Engineer: How does a nanobody grip a helix that mixes charged glutamates with a histidine and small nonpolar side chains, and is bordered by loops and lysines? That is the problem posed by this site on a glutaredoxin domain-containing protein from Pentapetalae.

The target sequence is: MQTPTPTKVHELVAENTVIVFGQRGCCMCYVMKLLLLGLGVNPAIFGLDDGDVEDVSNELLKISGESSVELPVVFVGGKLFGGLERLMAMHITGELVPILKEAKALWL

The starting nanobody is: QVQLQESGGGLVQAGGSLRLSCAASGSIVADYVTTWYRQAPGKQREWVATMNRYGRIIYASSVEGRFTLSRDNAKNTVYLQMNSLKPEDTAVYYCNLSSLSDDYWGQGTQVTVSS

Folding the sequences together gives this model.
């Protein structure tokens, strides 16, 4: 019997140094990808279908400990970093690159 | 044929500690993503902690800071050190080894935390 293994969000977060979760077709995910690529980081992208959003979001909350999550979000080094606004703000302040280096997503 | 054996469960007072072990035969634990799950009576199975093949560990927020996952490759065993135990930690704890093609489970070990 082949039973599909449920999406194991914790494995995706553990296996991918930088991973973006967002609804499939989300343009903000693409912007996040472009920003990270410009820094030399190629993030994993996990696109959610509408039917999976609630279940995956609940699993993400178990990892982060937050009370709610607004997609899209990026995890860096197994920790919730935030959404596009946070990503851009931390890039502008110069704080993003050190975080990516500490997580070993960059090797400069 | 991969076999996983959990051990180390038992009855403990709140605030106490236990160390769970998951020993494997027929495969090498370091080649797999290792996950502990738990299931309390009448509840769905809950993720506790995961270690990837390179040693990156993530914890469920409910246990972070209290539980520590580790691996002893010489003994082919994964450990879950559980400190500051609470009654809500009461559950059967299961060890899982996972890869793209494989998904192995142990039989579980009971942990009971009394108040």
């Amino acid at each position: 019997m082949q039973t599909p293994t449920p999406t194991k969000v914790h494995e995706l977060v553990a296996e991918n140094t930088v991973i973006v979760f967002g609804q499939r077709g989300c343009c903000m995910c693409y912007v996040m990808k472009l920003l990270l690529l410009g820094l030399g980081v190629n993030p994993a992208i996990f696109g959610l279908d509408d039917g999976d959003v609630e279940d995956v979001s609940n699993e993400l909350l178990k990892i982060s400990g937050e009370s709610s999550v607004e997609l899209p979000v990026v995890f860096v080094g197994g920790k919730l970093f935030g959404g596009l606004e946070r990503l851009m703000a931390m890039h502008i302040t110069g704080e993003l690159v050190p975080i990516l280096k500490e997580a070993k997503a960059l090797w400069l | 044929q991969v076999q996983l054996q959990e051990s180390g469960g038992g009855l403990v007072q709140a605030g106490g500690s236990l160390r769970l072990s998951c020993a494997a035969s027929g495969s090498i634990v370091a080649d797999y993503v290792t996950t502990w799950y738990r299931q309390a009576p009448g509840k769905q199975r809950e993720w506790v902690a995961t270690m990837n093949r390179y040693g990156r560990i993530i914890y469920a927020s409910s246990v972070e800071g209290r539980f520590t996952l580790s691996r002893d490759n010489a003994k082919n065993t994964v450990y879950l050190q559980m400190n500051s135990l609470k009654p809500e930690d009461t559950a059967v704890y299961y060890c899982n080894l996972s890869s793209l093609s494989d998904d192995y489970w142990g039989q579980g070990t009971q942990v009971t935390v009394s108040s």

Analyst: Every structure and binding effect here is a prediction from modelled interfaces, not a measurement. Numbering runs sequentially along each chain, without an antibody scheme. Each round makes a swap in the baseline, the best design so far.

Engineer: Take R53F first. In the binder's CDR2, R53 forms a salt bridge with target E15.

Analyst: It is predicted to be very harmful, and no reliable pose emerges. Phenylalanine cannot pair with a carboxylate, so the lost charge is the likely cause. R53 stays.

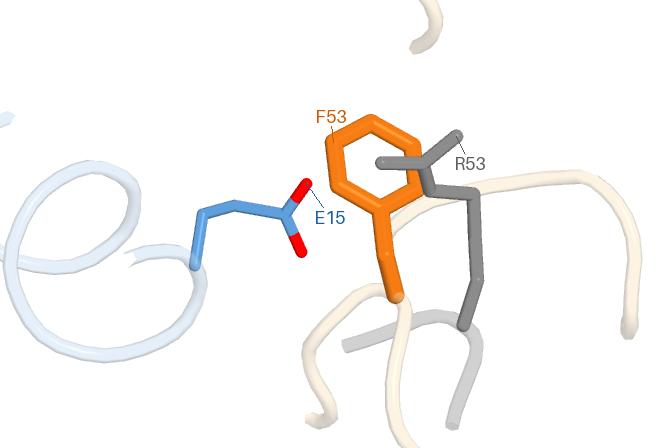
R53F overlaid on the earlier pose near E15, with the old side chain gray, the new one orange and target residues blue. Throughout, dashed lines are the polar contacts of just the one model drawn; the description keeps to bonds found in a majority of the models.

Engineer: What about I58W? This CDR2 isoleucine rests against target H10, V13, A14 and G78.

Analyst: Predicted affinity is far lower, so we keep I58. The binding geometry becomes uncertain, probably because an indole is too large for the space that isoleucine fills.

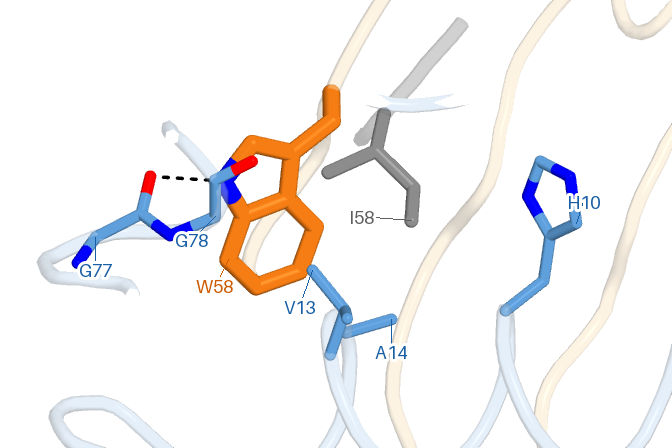
I58W beside target H10, V13, A14, G77 and G78.

Engineer: N52, also in CDR2, touches target A14 and hydrogen-bonds to its backbone. How does N52R fare?

Analyst: It is predicted to diminish binding sharply and is dropped. With no dependable pose, I can only infer that arginine is too long to sit so close to the helix.

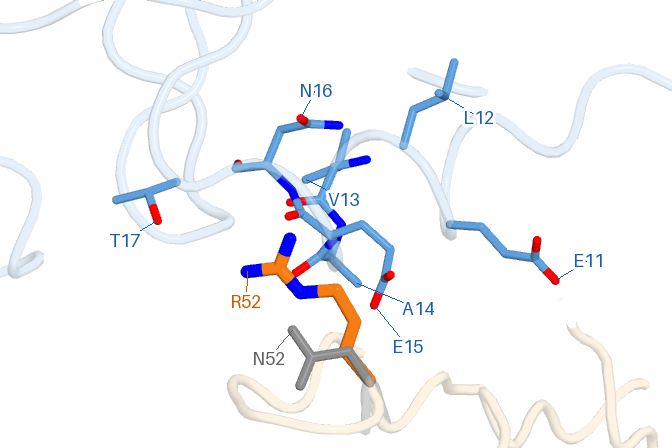
N52R laid onto the earlier pose, along target E11 through T17.

Engineer: Next is R56N in CDR2. The arginine lies against target A14 and hydrogen-bonds to its backbone and to T17.

Analyst: That is predicted to be strongly deleterious, leaving the complex ill defined. Asparagine can donate hydrogen bonds but probably cannot reach the same partners. The baseline stands.

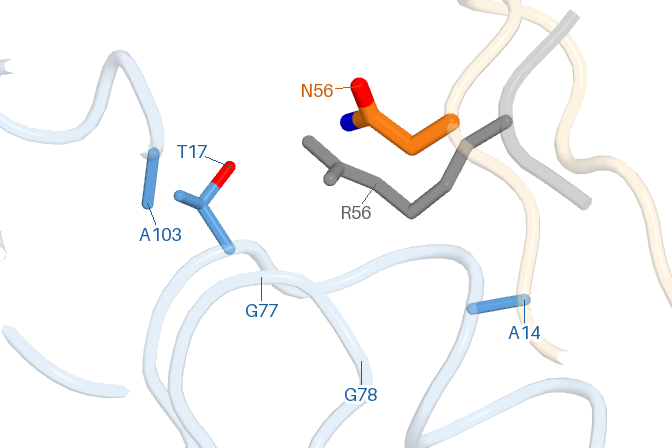
R56N with target A14, T17, G77, G78 and A103.

Engineer: And T50S, where the CDR2 threonine leans on target H10?

Analyst: Predicted affinity falls a long way, and the nanobody has no convincing placement. Serine keeps the hydroxyl but lacks the methyl, which may provide the fit against the histidine. T50 remains.

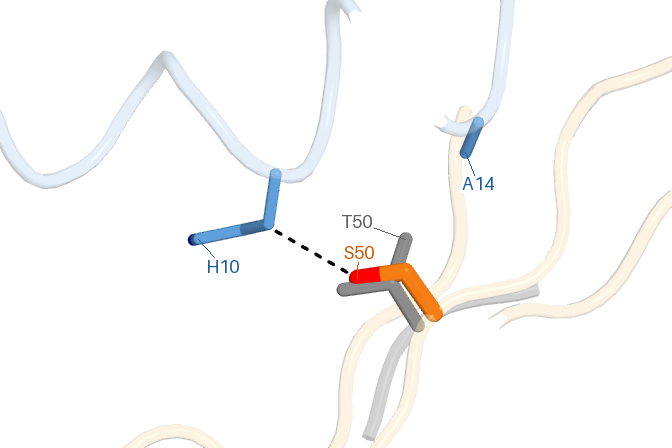
T50S near target H10 and A14.

Engineer: Back to the binder's N52 and its hold on target A14. What does N52L do?

Analyst: It is predicted to be very harmful and is discarded. No trustworthy pose results. Leucine gives up the hydrogen bond while keeping a branched bulk, which may fit poorly here.

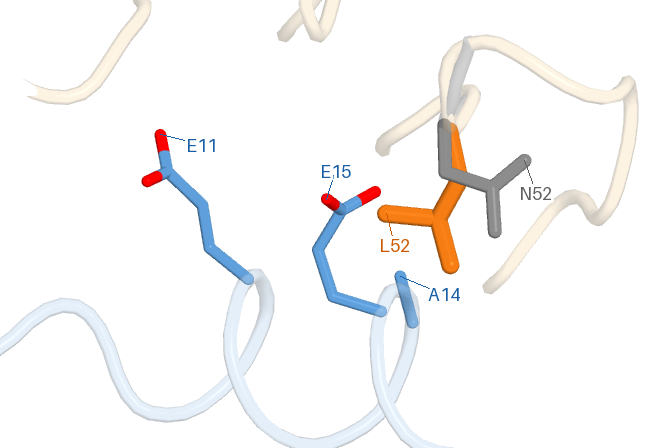
N52L placed on the earlier pose near target E11, A14 and E15.

Engineer: T50N puts an amide where the binder's threonine meets target H10. What happens?

Analyst: Binding is predicted to diminish greatly, again without a clear pose, so T50 stays. Since serine also fares badly, threonine's compact branched shape seems to matter more than polarity alone.

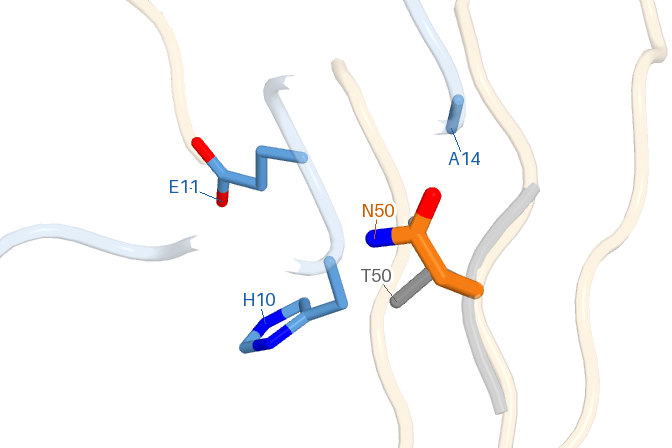
T50N superimposed on the earlier pose beside target H10, E11 and A14.

Engineer: In CDR3, S98 hydrogen-bonds to target E11. What about S98K?

Analyst: This is predicted to be beneficial and becomes the baseline. K98 lies along E11, forms a salt bridge with it and hydrogen-bonds to the backbone of target P6. The binder's S99 and L100 gain backbone hydrogen bonds to target T5, while its V33 loses touch with E11. A long cationic side chain plausibly helps by serving both the glutamate and the nearby loop.

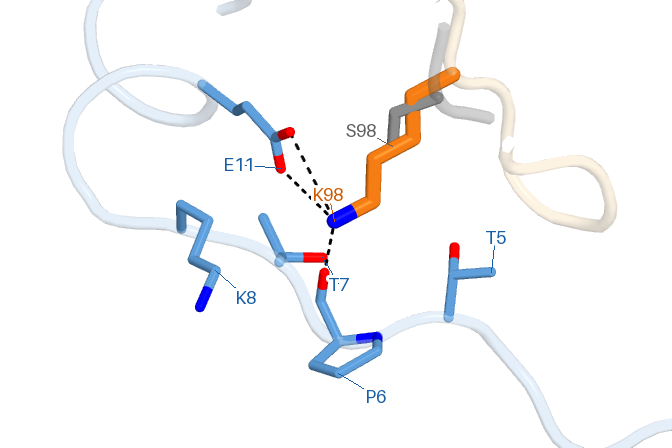
S98K with target T5, P6, T7, K8 and E11.

Engineer: Now N52A, trading the binder's amide, which bonds to the backbone of target A14, for a methyl.

Analyst: It is predicted to boost binding, and we carry it forward. A52 nestles against target A14 and E15, and the binder's R53 gains a backbone hydrogen bond to E15. The asparagine's bond is evidently dispensable. A smaller residue may let CDR2 settle closer, which would also explain the arginine and leucine results.

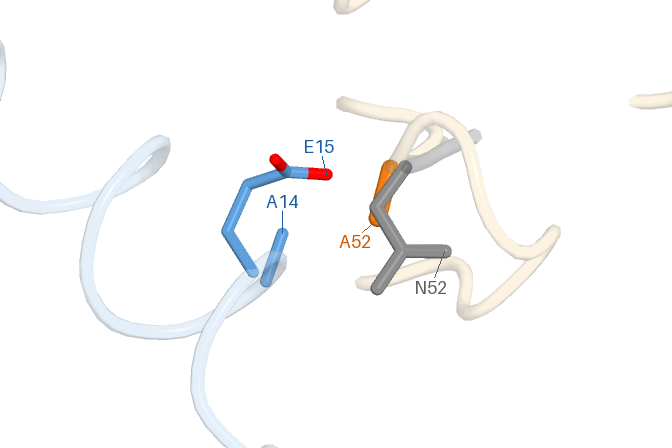
N52A against target A14 and E15.

Engineer: With that alanine touching target A14 and E15, how does A52E do?

Analyst: Predicted affinity is much lower, and the pose is unresolved. Glutamate restores bulk and brings negative charge toward an acidic patch, both likely liabilities. We keep A52.

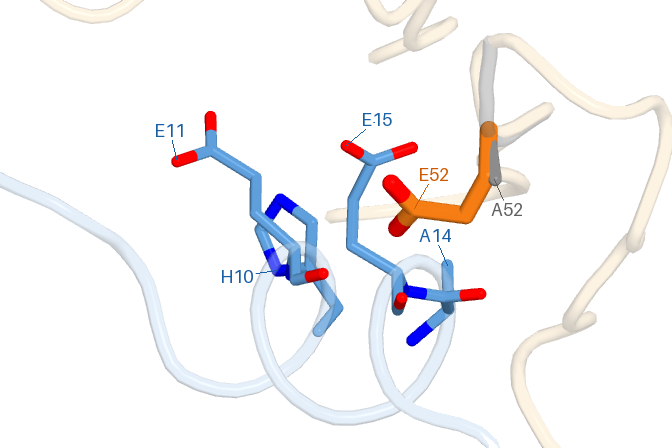
A52E overlaid on the earlier pose near target H10, E11, A14 and E15.

Engineer: V33 in CDR1 currently contacts target E15. What is the prediction for V33R?

Analyst: It is predicted to be strongly deleterious, so V33 stays. R33 does form salt bridges with target E11 and E15, and the binder's K98 and D103 gain hydrogen bonds to target T5. But R53 loses its salt bridge and backbone hydrogen bond to E15, and framework W47 loses contact with target K62. The new arginine appears to compete with R53, so extra salt bridges need not mean a better interface.

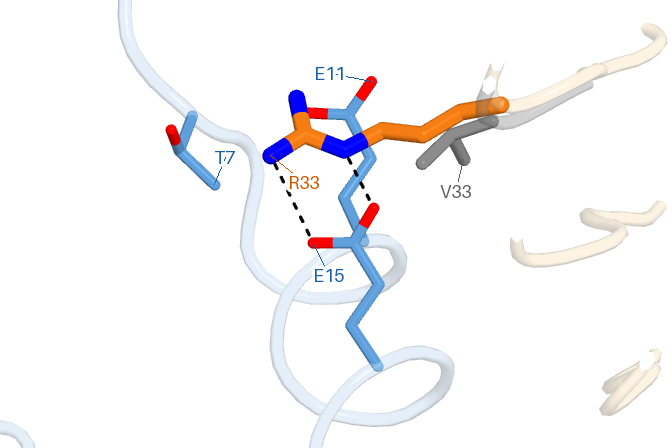
V33R with target T7, E11 and E15.

Engineer: The binder's R56 now touches target A14, T17 and G77, retaining its hydrogen bonds. And R56S?

Analyst: It is predicted to be very harmful, with no credible pose. Serine is presumably too short to span those residues. The baseline is unchanged.

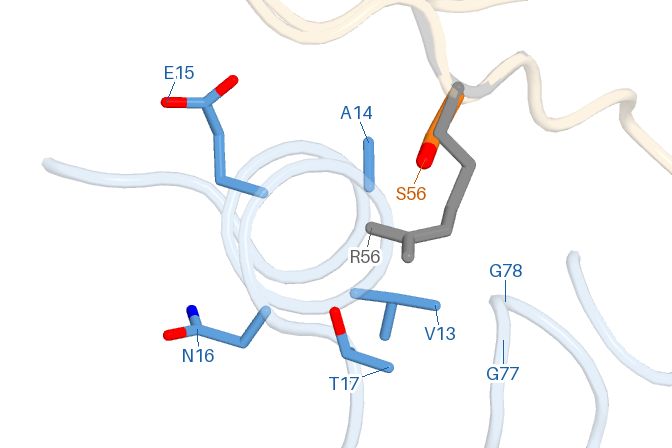
R56S laid onto the earlier pose near target V13 through T17, G77 and G78.

Engineer: R56K keeps the charge of the arginine that links target A14, T17 and G77. How does it compare?

Analyst: Predicted affinity is far lower, and R56 stays. K56 touches G77 and hydrogen-bonds to its backbone, but lets go of A14 and T17. Charge alone seems insufficient: arginine's broad guanidinium can donate in directions that lysine's amine cannot cover at once.

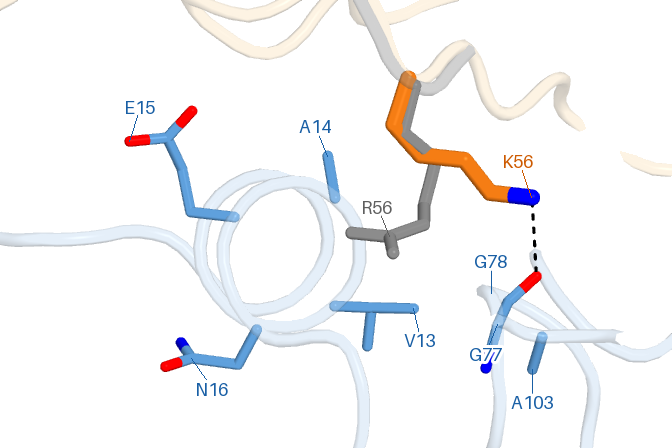
R56K among target V13 through N16, G77, G78 and A103.

Engineer: Y54 in CDR2 only grazes target E15. What about Y54H?

Analyst: It is predicted to be helpful and joins the baseline. H54 rests on E15 and hydrogen-bonds to the backbone of A14 and E15. The binder's I58 also gains contact with target I63, and D103 with target T5. The smaller ring probably places a donor near the exposed carbonyls at the helix end.

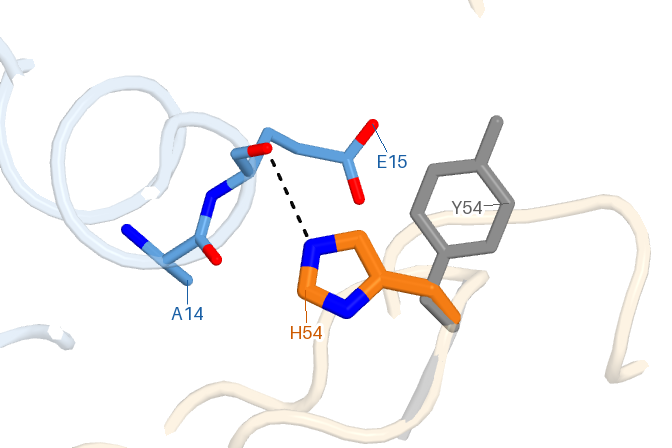
Y54H beside target A14 and E15.

Engineer: D103 in CDR3 began with a salt bridge to target K8 but now just touches T5. What does D103V do?

Analyst: It is predicted to be neutral, so D103 is retained. Valine touches T5 too, and the binder's S99 and L100 show backbone hydrogen bonds to it, links that come and go between models. The charge appears unnecessary in this baseline.

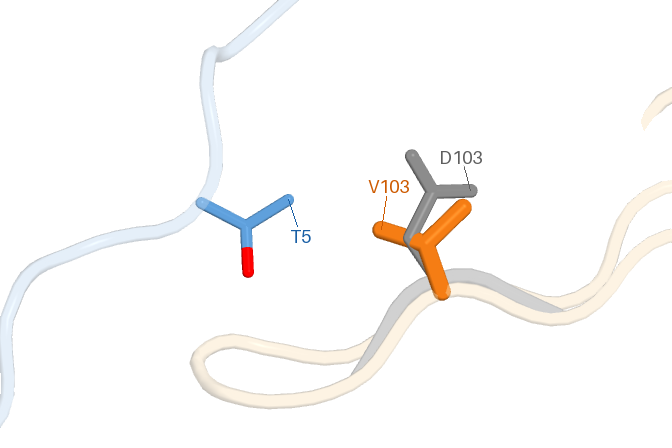
D103V next to target T5.

Engineer: R56I offers a nonpolar branch where the binder's arginine meets target A14, T17 and G77. What is the result?

Analyst: It is predicted to diminish binding severely and is set aside. The pose is uncertain. Isoleucine lacks both reach and side-chain donors, consistent with the other swaps here.

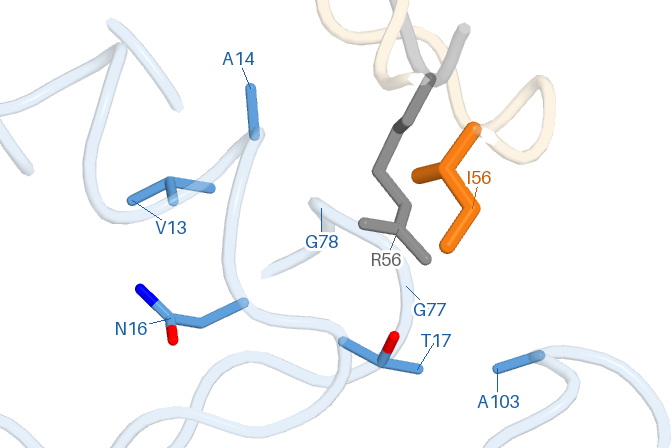
R56I with target V13, A14, N16, T17, G77, G78 and A103.

Engineer: L100 in CDR3 hardly reaches target P4. How about L100F?

Analyst: It is predicted to be harmless but no gain, so L100 stays. F100 sits against P4, and its backbone and that of S99 hydrogen-bond to target T5. These contacts near the target's N-terminus may be too peripheral to matter much.

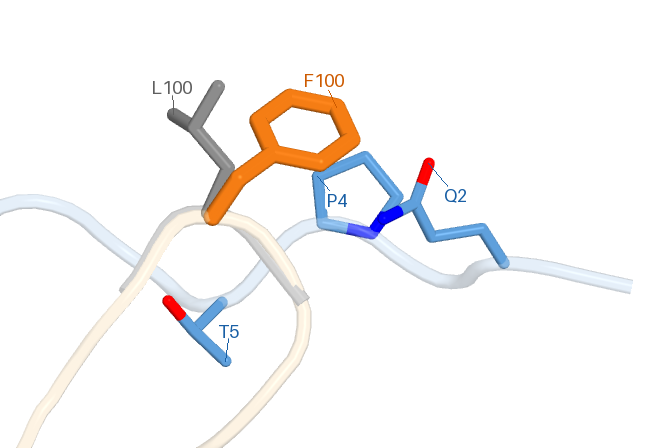
L100F near target Q2, P4 and T5.

Engineer: And L100R, replacing the same leucine that brushes target P4?

Analyst: Predicted affinity is essentially unchanged, and the baseline holds. R100 bonds to target T5 through its backbone, which requires no particular side chain. That may explain why such different residues perform alike.

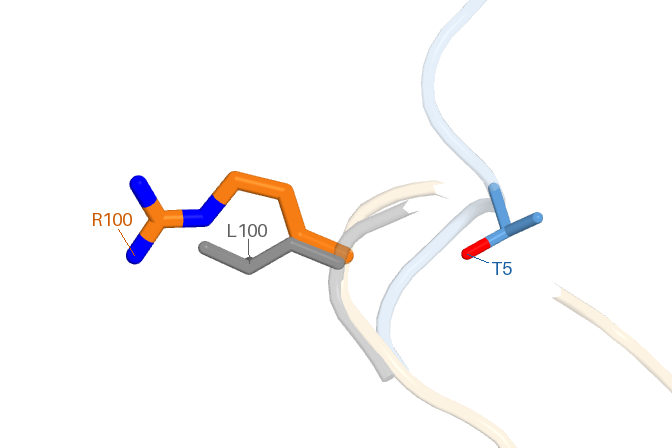
L100R beside target T5.

Engineer: Which design comes out best overall?

Analyst: S98K+N52A+Y54H, with a confidently modelled interface and far higher predicted affinity than the start.

Its sequence is: QVQLQESGGGLVQAGGSLRLSCAASGSIVADYVTTWYRQAPGKQREWVATMARHGRIIYASSVEGRFTLSRDNAKNTVYLQMNSLKPEDTAVYYCNLKSLSDDYWGQGTQVTVSS

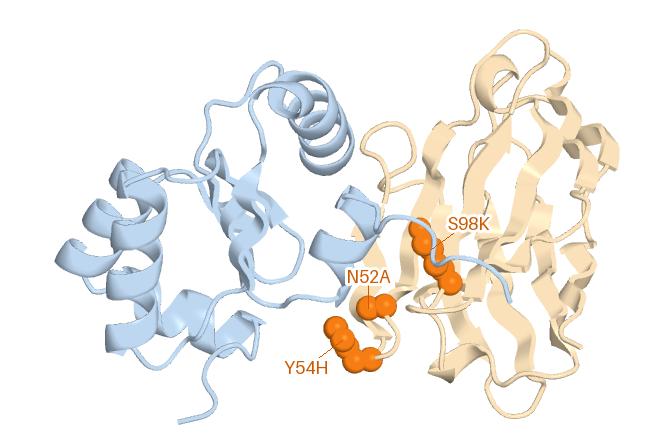
The whole final complex, with the target pale blue, the binder pale orange and the changed side chains as orange spheres.

Engineer: So what does this target want from a binder?

Analyst: The predictions favor a close fit to the target helix from H10 to E15, with well-placed positive partners for its glutamates: binder K98 for E11 and R53 for E15. They favor a small alanine at binder position 52, histidine at 54 to meet the helix backbone, and arginine specifically at 56 to link target A14, T17 and G77. Compact, branched T50 and I58 suit the surface around target H10.

The framework contributes too, though no swap tests it: Y37 meets target H10, W47 touches H10, K62 and I63, S61 bonds to K62, and E64 pairs with K79. Binder positions 100 and 103 tolerate the changes tried.

The predictions argue against bulk at 52 or 58, an acid at 52, serine or asparagine at 50, losing either R53 or R56, and an arginine at 33 that disrupts the existing pairing with target E15.